Interface edits to an antibody Fv against a Lentisphaera stress-response A/B barrel domain-containing protein

Target sequence: MKKLLFLCVVLLFVSCQSNRQPDPRIVHVVLTWLNEPTNEKHRNMVIKASEEFLKIPGVLDVGVGIPLMSDRDIVDDSFDVGIFLTFKTEEDLQAYIDHPDHQATVKLILKPLVKKIKVYDIVDL

Starting Fv: VH: EVQLLESGPELVRLGASVKVSCKASGYTDTGYSMYWVKQSHGKSLEWIGYIDTVFGDISYNQKFKGKATLTVDKSSSTAFMHLNSLTSEDSAVYYCARSERDSKDLYSMFYWGQGTSVTVSS VL: DIVMTQAAPSVPVTPGESVSISCRSSKSLYFGDLGSALYWFLQRPGQSPQLLIYRASNLASGVPDRFSGSGSGTAFTLRISKVEAEDVGVYYCMQVYTITDTFGGGTKLDVK

Computed backbone of the complex, before any changes:
Amino acid sequence: MKKLLFLCVVLLFVSCQSNRQPDPRIVHVVLTWLNEPTNEKHRNMVIKASEEFLKIPGVLDVGVGIPLMSDRDIVDDSFDVGIFLTFKTEEDLQAYIDHPDHQATVKLILKPLVKKIKVYDIVDL
Amino acid sequence: EVQLLESGPELVRLGASVKVSCKASGYTDTGYSMYWVKQSHGKSLEWIGYIDTVFGDISYNQKFKGKATLTVDKSSSTAFMHLNSLTSEDSAVYYCARSERDSKDLYSMFYWGQGTSVTVSS
Amino acid sequence: DIVMTQAAPSVPVTPGESVSISCRSSKSLYFGDLGSALYWFLQRPGQSPQLLIYRASNLASGVPDRFSGSGSGTAFTLRISKVEAEDVGVYYCMQVYTITDTFGGGTKLDVK
């Protein structure tokens, strides 16, 4: 009796967790090309500034790095610094875009150092 | 060396529109922010807004939202400011200005056009 | 919006003397290792403005070293040692910290 009831409670908790669909996530990908690709100081400024985006409300995760070089023609490894951020909702992404700390970082650090930018917004289904 | 050449003086009627151009020469093939500034006769400099060619964003002084529209034609390296519904309060000199992206020191380069006089007549 | 205040609308000076021009911001312009997001411009009579100082304290190319900038955060000073007659004009501070840039009201240097 007690063993069967305990097993039913454990199975119910597992079933509840496994039946939930994750909410859609937004993945915000930013590829940057620097004015001076070989200037390590400039690259590190972009990286450091991008890591600070994690402090902005609604940002779930931040990754920033350099391209993984590839011999495959389909791989675009021509950028200098890649950044991704994740959000729960489109509203959270928009709040990030409009956030003063993000705007100041873009204006004061990214704009002076970056000659080209590409942005991709992806809904994780 | 960056040079900014603005369009010539404008004499326009009340209620009309005007479009001021600002053409860049002597620049590197990099992105920029183009600033627009108003100066009424004998008055201070007043920021209108800016447009960035790499990030694609536009920012306006709230006072000029609905009055001014900023655009860029990248193929001709020309920036434009359109002013609508002109009144006597819009009579001023209008400057374009450009922060150039300099790899050696941030914000060290900031260039100004010669100014465009706009006179609104009744 | 950040309010930029230049309290003195005009400052008289005699050639050869030194002068200081003040600018205050309603919020801090400090941005870490970059210093403060502040420009100083000079507009001579009948001319376009020209850049004097960037990031509060750095001398722009071609500007004489008698010009200097100091300050951080909310209080800034442009100093001109040994003023020359060509220094006549209006001096503006400009903050570029936010996406809505603002100028100070200007300070006219009246060189006698």
């Amino acid at each position: 009796m007690k063993k069967l009831l305990f097993l039913c409670v454990v199975l119910l908790f597992v079933s509840c967790q496994s039946n939930r669909q994750p909410d859609p996530r937004i993945v915000h990908v930013v590829l940057t090309w620097l004015n001076e690709p070989t200037n390590e100081k400039h690259r590190n400024m972009v990286i450091k500034a991008s890591e600070e985006f994690l402090k902005i409300p609604g940002v779930l995760d931040v990754g920033v790095g350099i391209p993984l070089m590839s011999d495959r023609d389909i791989v675009d490894d021509s950028f200098d610094v890649g950044i991704f951020l994740t959000f729960k909702t489109e509203e959270d992404l928009q709040a990030y875009i409009d956030h003063p700390d993000h705007q100041a970082t873009v204006k004061l650090i990214l704009k002076p150092l970056v000659k080209k930018i590409k942005v991709y917004d992806i809904v994780d289904l | 060396e960056v040079q900014l050449l603005e369009s010539g003086p404008e004499l326009v009627r009340l209620g009309a529109s005007v479009k001021v151009s600002c053409k860049a020469s002597g620049y590197t093939d990099t992105g920029y922010s183009m600033y627009w500034v108003k100066q009424s006769h004998g008055k201070s400099l007043e920021w209108i807004g800016y447009i960035d060619t790499v990030f694609g964003d536009i920012s306006y002084n709230q006072k000029f939202k609905g009055k001014a529209t900023l655009t860029v034609d990248k193929s001709s390296s020309t920036a434009f400011m359109h002013l609508n519904s002109l009144t006597s309060e819009d009579s001023a000199v209008y400057y374009c200005a450009r922060s150039e992206r300099d790899s050696k020191d941030l914000y060290s380069m900031f260039y100004w056009g010669q100014g465009t006089s706009v006179t609104v007549s009744s | 919006d950040i309010v930029m205040t230049q309290a003195a609308p005009s400052v008289p000076v005699t050639p050869g003397e030194s002068v200081s021009i003040s600018c205050r911001s309603s919020k801090s312009l400090y941005f870490g290792d970059l210093g403060s997001a502040l420009y100083w411009f000079l507009q001579r009579p009948g001319q376009s403005p020209q850049l004097l100082i960037y990031r509060a304290s750095n001398l722009a190319s071609g500007v004489p070293d008698r010009f200097s900038g100091s300050g951080s955060g909310t209080a800034f000073t442009l100093r001109i040692s040994k003023v020359e007659a060509e220094d006549v004009g209006v001096y503006y501070c400009m903050q570029v910290y936010t996406i809505t840039d603002t100028f100070g009201g200007g300070t006219k240097l009246d060189v006698k």

The site on this Lentisphaera protein centred on a helical stretch, Q103 to L113, and continued through V114 into a strand, K115 to I117. N35, E36, N39, H42, M45 and K48 lay alongside. The helical stretch mixed nonpolar residues such as L108, I109 and P112 with the lysines K107 and K111. Binder residues carry a VH or VL prefix, and residues without one belong to the target. Numbering is sequential along each chain and follows no antibody scheme. All structures and outcomes here were computed, and none was measured.

In the starting model, CDR-H2 lay against K111 and the strand, while CDR-H3 covered the surface around P112 and reached E36. CDR-L1 sat over L108 and I109, and CDR-L3 met the helix around Q103 and K107. This Fv was the first working design.

Design 1, VH S103→K in CDR-H3, ranked about the same as the start. The serine had rested against E36 and hydrogen-bonded to it, with its backbone bonded to H42. The lysine made no lasting contact with the target, even though its charge could in principle have paired with E36. Since the serine's contacts were lost at no evident cost, they probably contributed little. The edit was not kept.

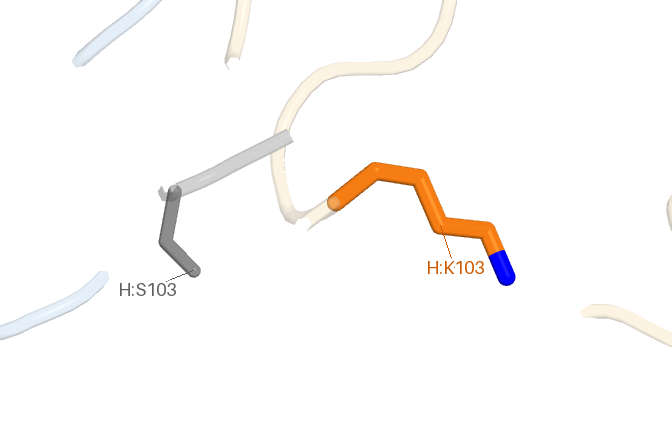
VH S103→K, with the old binder laid onto the new pose, the old side chain gray and the new one orange; target residues, blue in close-ups, are too distant to be drawn here. Throughout, dashed lines are the polar contacts of just the one model drawn; the text counts only contacts that most of the models share.

Design 2, VL I99→V in CDR-L3, left the prediction essentially unchanged. Isoleucine had leaned on Q103, and valine, also branched and nonpolar but one carbon smaller, did likewise. The extra carbon appeared unnecessary for that contact. The working design stayed as it was.

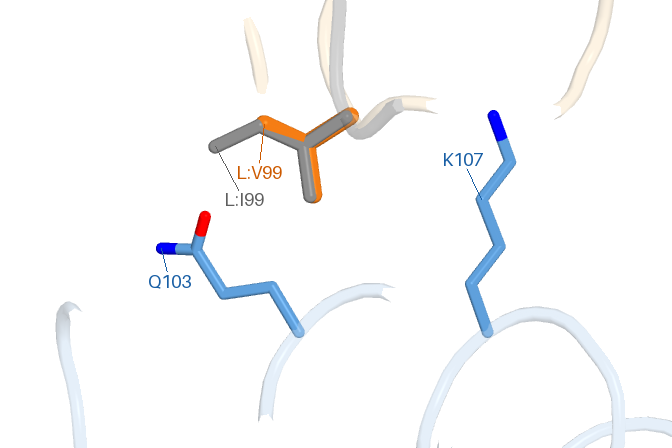
VL I99→V, shown with target Q103 and K107.

Design 3 carried VL I99→D, and the predicted effect was neutral. Aspartate stayed against Q103 and added a hydrogen bond to it through the binder backbone. Elsewhere, VL D33 formed a salt bridge with K48, while VL Y97 left L108 and gained a hydrogen bond to target D101 and a backbone-to-backbone bond with A104. The polar gains may have been offset by the lost nonpolar contact, or by the cost of taking polar groups out of water. Isoleucine was retained.

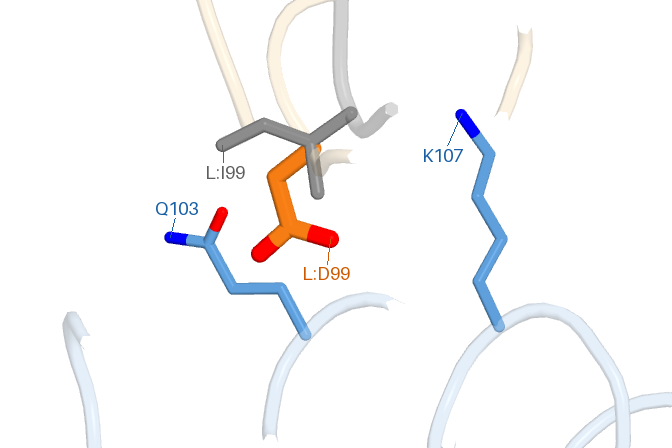
VL I99→D, shown with target Q103 and K107.

Design 4, VH Y107→W in CDR-H3, ranked better. Tyrosine had lain against L108 and P112 and hydrogen-bonded to the backbone of K107 and L108. Tryptophan kept the contacts with L108 and P112 but showed neither bond in this model. Its broader ring plausibly covered the leucine and proline more effectively, which would suggest that nonpolar fit mattered more here than the tyrosine hydroxyl. This became the working design, and VH W107 was carried forward.

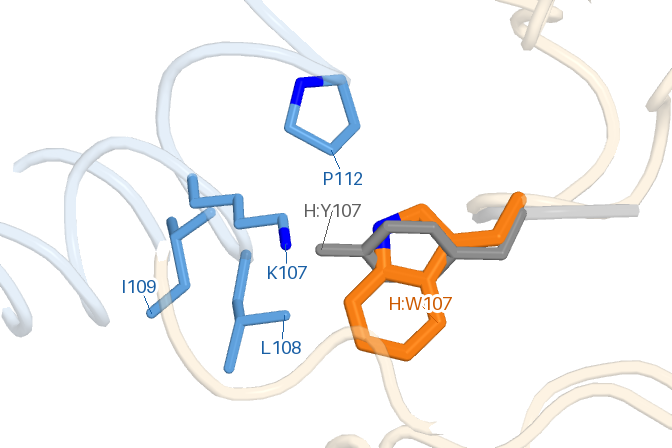
VH Y107→W among target K107, L108, I109 and P112.

Design 5, VH Y50→F in CDR-H2, was disfavored by the calculation relative to the new working design. The tyrosine had hydrogen-bonded to K111, whereas phenylalanine only grazed it, and VH V54 also lost contact with I117. The two rings differ only by a hydroxyl, so that oxygen was probably a useful partner for the lysine's charged tip. The edit was dropped.

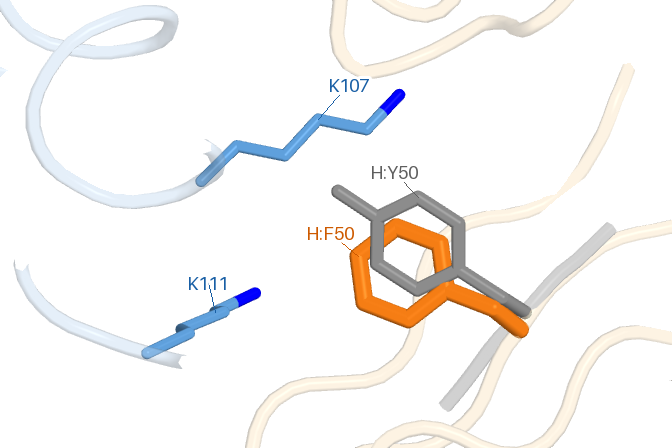
VH Y50→F beside target K107 and K111.

Design 6, VH S103→N, ranked level with the working design. Asparagine still touched E36 but gave up the serine's hydrogen bond to it. It also lay against H42 and bonded to it through the binder backbone. Trading one small polar side chain for another seemed to rearrange the contacts here without net benefit, and serine stayed.

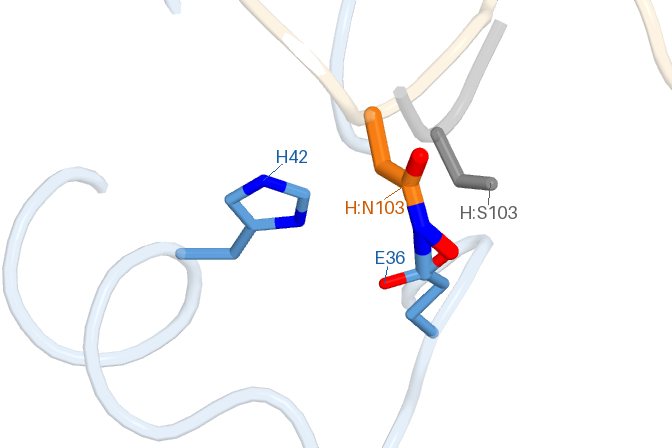
VH S103→N with target E36 and H42.

Design 7, VH D57→N in CDR-H2, was expected to be a far weaker binder. Aspartate had formed a salt bridge with K111, and asparagine hardly reached that lysine. VH V54 also came away from K116, and VL A37 from L108. Asparagine is nearly the same size as aspartate but uncharged, so the large drop pointed to the negative charge as the important feature. Together with design 5, it suggested that the polar surroundings of K111 anchored the interface. The aspartate was kept.

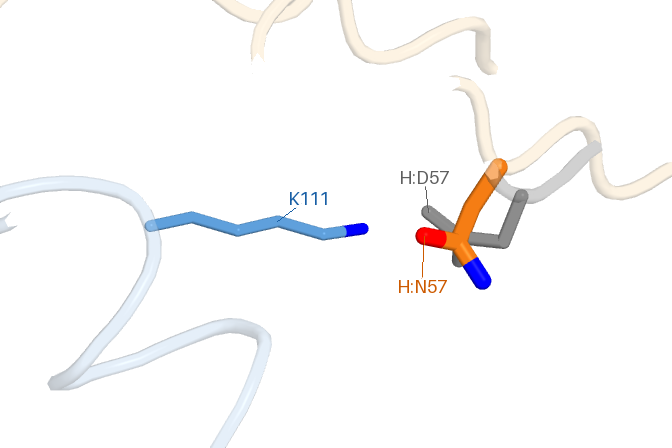
VH D57→N next to target K111.

Design 8, VL D101→A in CDR-L3, was less likely to bind, by the model. The aspartate's salt bridge with K107 disappeared, leaving a short, uncharged side chain in marginal contact. VL Y97 gained a hydrogen bond to target D101 and a contact with A104, but VH V54 lost K116 and I117, and VL A37 lost L108. The simplest reading was that K107 also needed an acidic partner, though the wider loosening may have contributed. The edit was discarded.

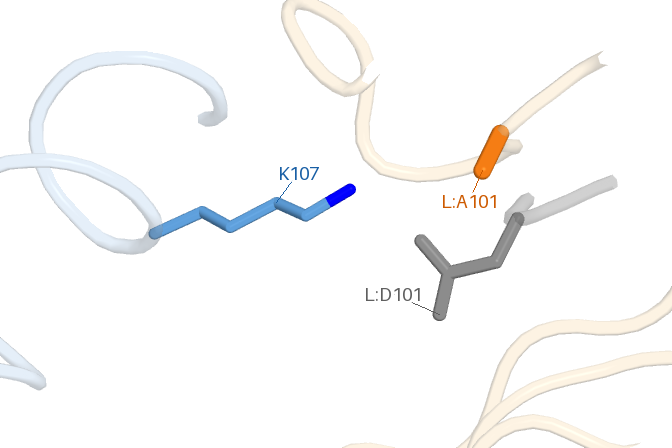
VL D101→A next to target K107.

Design 9 introduced VH S103→P and ranked worse. Proline remained against E36 without the serine's hydrogen bond, and its backbone bonded to H42. These contacts did not explain the result, because lysine and asparagine had lost the same E36 bond without penalty. Proline restricts backbone angles and lacks an amide hydrogen, so it may have suited the shape of CDR-H3 poorly. The working design was unchanged.

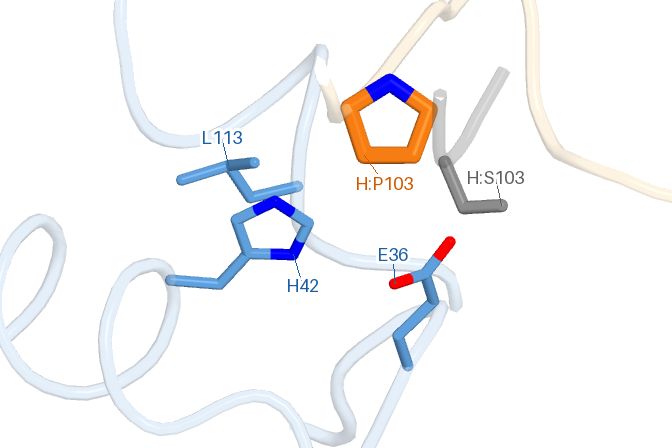
VH S103→P with target E36, H42 and L113.

For design 10, VL F31→I in CDR-L1, the predicted effect was negative. Phenylalanine had spanned A104, T105, L108 and I109 on neighbouring turns of the helix, while isoleucine reached only L108. Contacts also lapsed between VL L34 and I109, VL A37 and L108, and VH R101 and P112. Nonpolar character alone was apparently insufficient, as the compact branched chain covered less of this face than the flat ring had. Phenylalanine stayed.

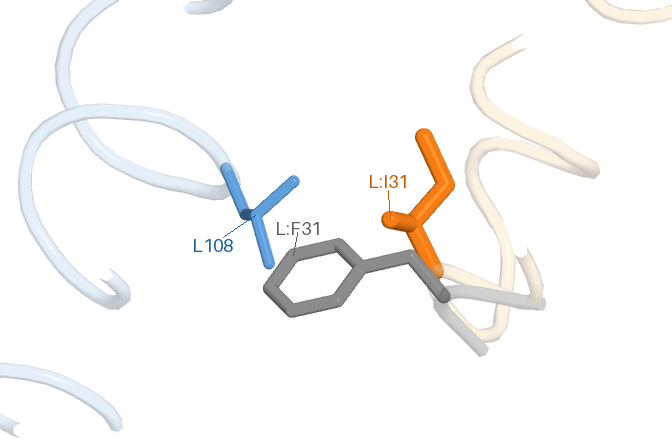
VL F31→I with target L108, the old binder laid onto the new pose.

Design 11, VL F31→H, was neither favored nor disfavored. Histidine preserved the phenylalanine's contacts with A104, T105, L108 and I109 and added a hydrogen bond to T105. VL Y97 picked up A104, and VH V54 lost I117. A more polar ring was thus tolerated where isoleucine had not been, suggesting that flat shape and reach counted for more than hydrophobicity. With no gain in rank, the edit was not adopted.

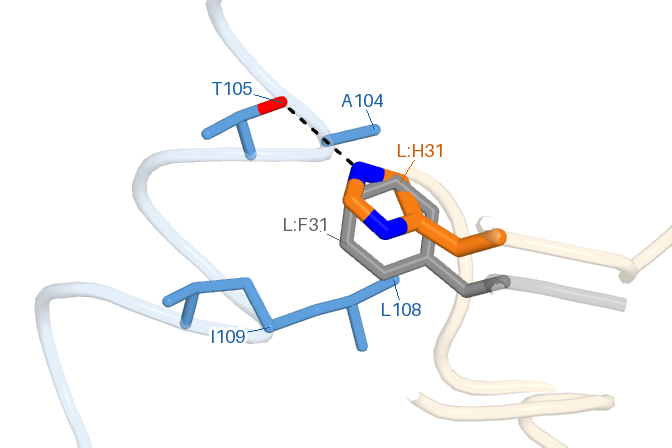
VL F31→H with target A104, T105, L108 and I109.

Design 12, VL Y97→T in CDR-L3, was predicted to be a weaker binder. Tyrosine had rested on L108, and the much shorter threonine only brushed A104 and L108. The small side chain probably left part of this nonpolar surface uncovered. Design 3 had lost the same L108 contact without a drop, but there the tyrosine had found other partners. Tyrosine was retained.

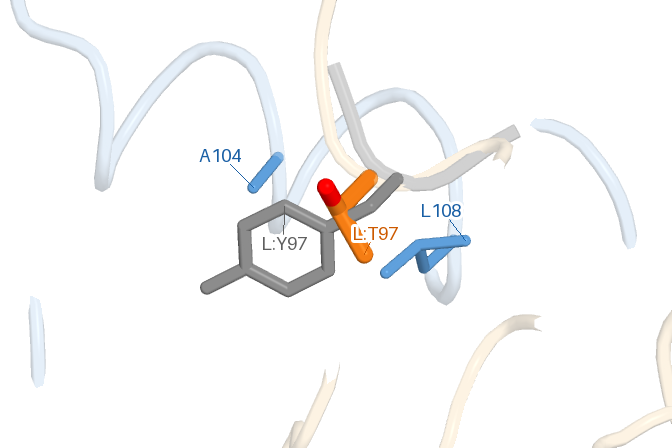
VL Y97→T with target A104 and L108.

Design 13, VL G32→K in CDR-L1, was favored by the calculation. Neither glycine nor lysine held a persistent contact with the target, and the only gain was between VL Y97 and A104. That contact had also appeared in designs 8 and 11, which did not improve, so the contacts left the result unexplained. Replacing a flexible glycine may have steadied the loop beside VL F31, or the added charge may have acted indirectly. This became the working design, carrying both VH W107 and VL K32.

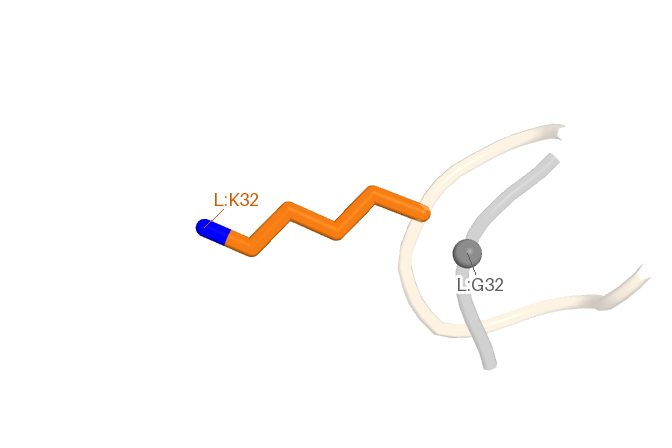
VL G32→K, with no target residue near enough to be drawn.

Design 14, VH Y35→D in CDR-H1, ranked about even with that working design. Tyrosine had only skimmed K107, and aspartate made no stable target contact, so the new charge found no lysine to pair with. The salt bridge between VL D33 and K48 was also lost. Neither that bridge nor the tyrosine seemed essential. The edit was not carried forward.

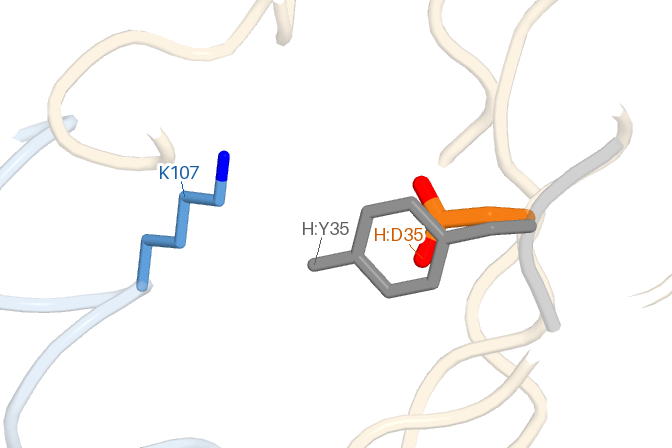
VH Y35→D, shown with target K107.

Design 15, VL I99→Y, came out less likely to bind in the model. Tyrosine kept the isoleucine's contact with Q103 and extended to K107, while VH R101 lost N35. Since the smaller valine and aspartate had been tolerated here, bulk was the likelier problem. The ring may have crowded K107, which CDR-L3 already held through a salt bridge and backbone hydrogen bonds, although none of those was seen to break. Isoleucine stayed.

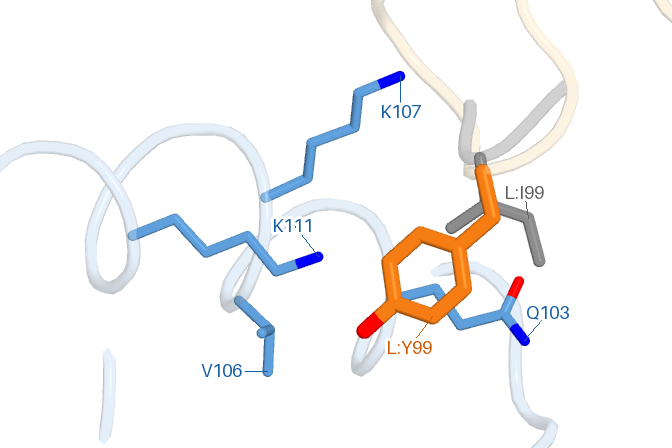
VL I99→Y among target Q103, V106, K107 and K111.

Design 16, VH S103→G, made no appreciable difference to the ranking. In this working design the serine only brushed E36, N39 and H42, and glycine did the same. Removing the side chain without cost supported the view that it carried little of the interface, and that proline's penalty had come from the backbone. The edit was not kept.

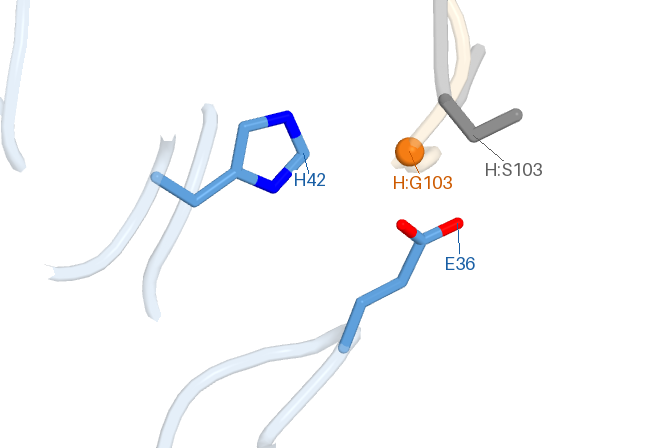
VH S103→G with target E36 and H42.

The best overall was design 13, VH Y107→W / VL G32→K relative to the start. It ranked far better than the starting Fv, and its interface was predicted with confidence. In its model, VH W107 lay against K107 and L108 and hydrogen-bonded to the L108 backbone, while VL K32 remained without a steady target contact.

Final Fv: VH: EVQLLESGPELVRLGASVKVSCKASGYTDTGYSMYWVKQSHGKSLEWIGYIDTVFGDISYNQKFKGKATLTVDKSSSTAFMHLNSLTSEDSAVYYCARSERDSKDLWSMFYWGQGTSVTVSS VL: DIVMTQAAPSVPVTPGESVSISCRSSKSLYFKDLGSALYWFLQRPGQSPQLLIYRASNLASGVPDRFSGSGSGTAFTLRISKVEAEDVGVYYCMQVYTITDTFGGGTKLDVK

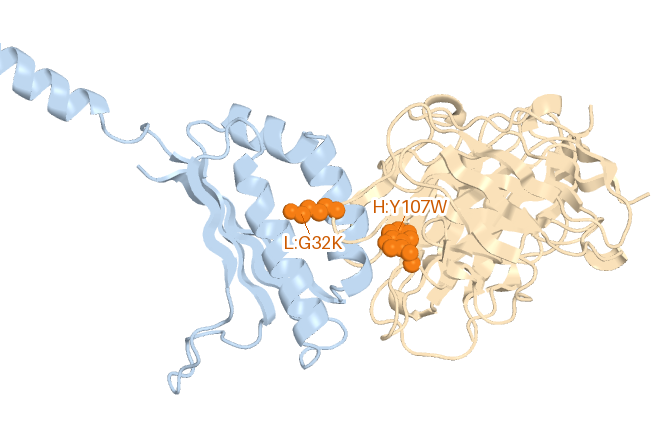
The whole final complex, with the target pale blue, the binder pale orange, and the changed side chains VH W107 and VL K32 as orange spheres.

Taken together, the predictions favored a binder that gave each of the target's two central lysines an acidic partner. At K111 this was VH D57, whose replacement was the most damaging edit, supported by the hydroxyl of VH Y50. At K107 it was VL D101, alongside backbone hydrogen bonds from VL V96 and VL T98. Around L108 the predictions favored broad rings: tryptophan over tyrosine at VH 107, phenylalanine or histidine at VL 31, and tyrosine at VL 97. Lysine was preferred to glycine at VL 32, for reasons that remained unclear. VH F55 covered V106, L110, K111, V114 and I117 in both the starting and final models, but its importance was never tested by an edit.

The changes to avoid, by these predictions, were neutralising either lysine's aspartate partner, removing the VH Y50 hydroxyl, exchanging the rings at VL 31 or VL 97 for smaller branched side chains, and placing a bulky ring at VL 99 or proline at VH 103. The other substitutions tried at VH 103, VL 99 and VH 35 were tolerated, and extra polar contacts at the edge of the site brought no predicted gain.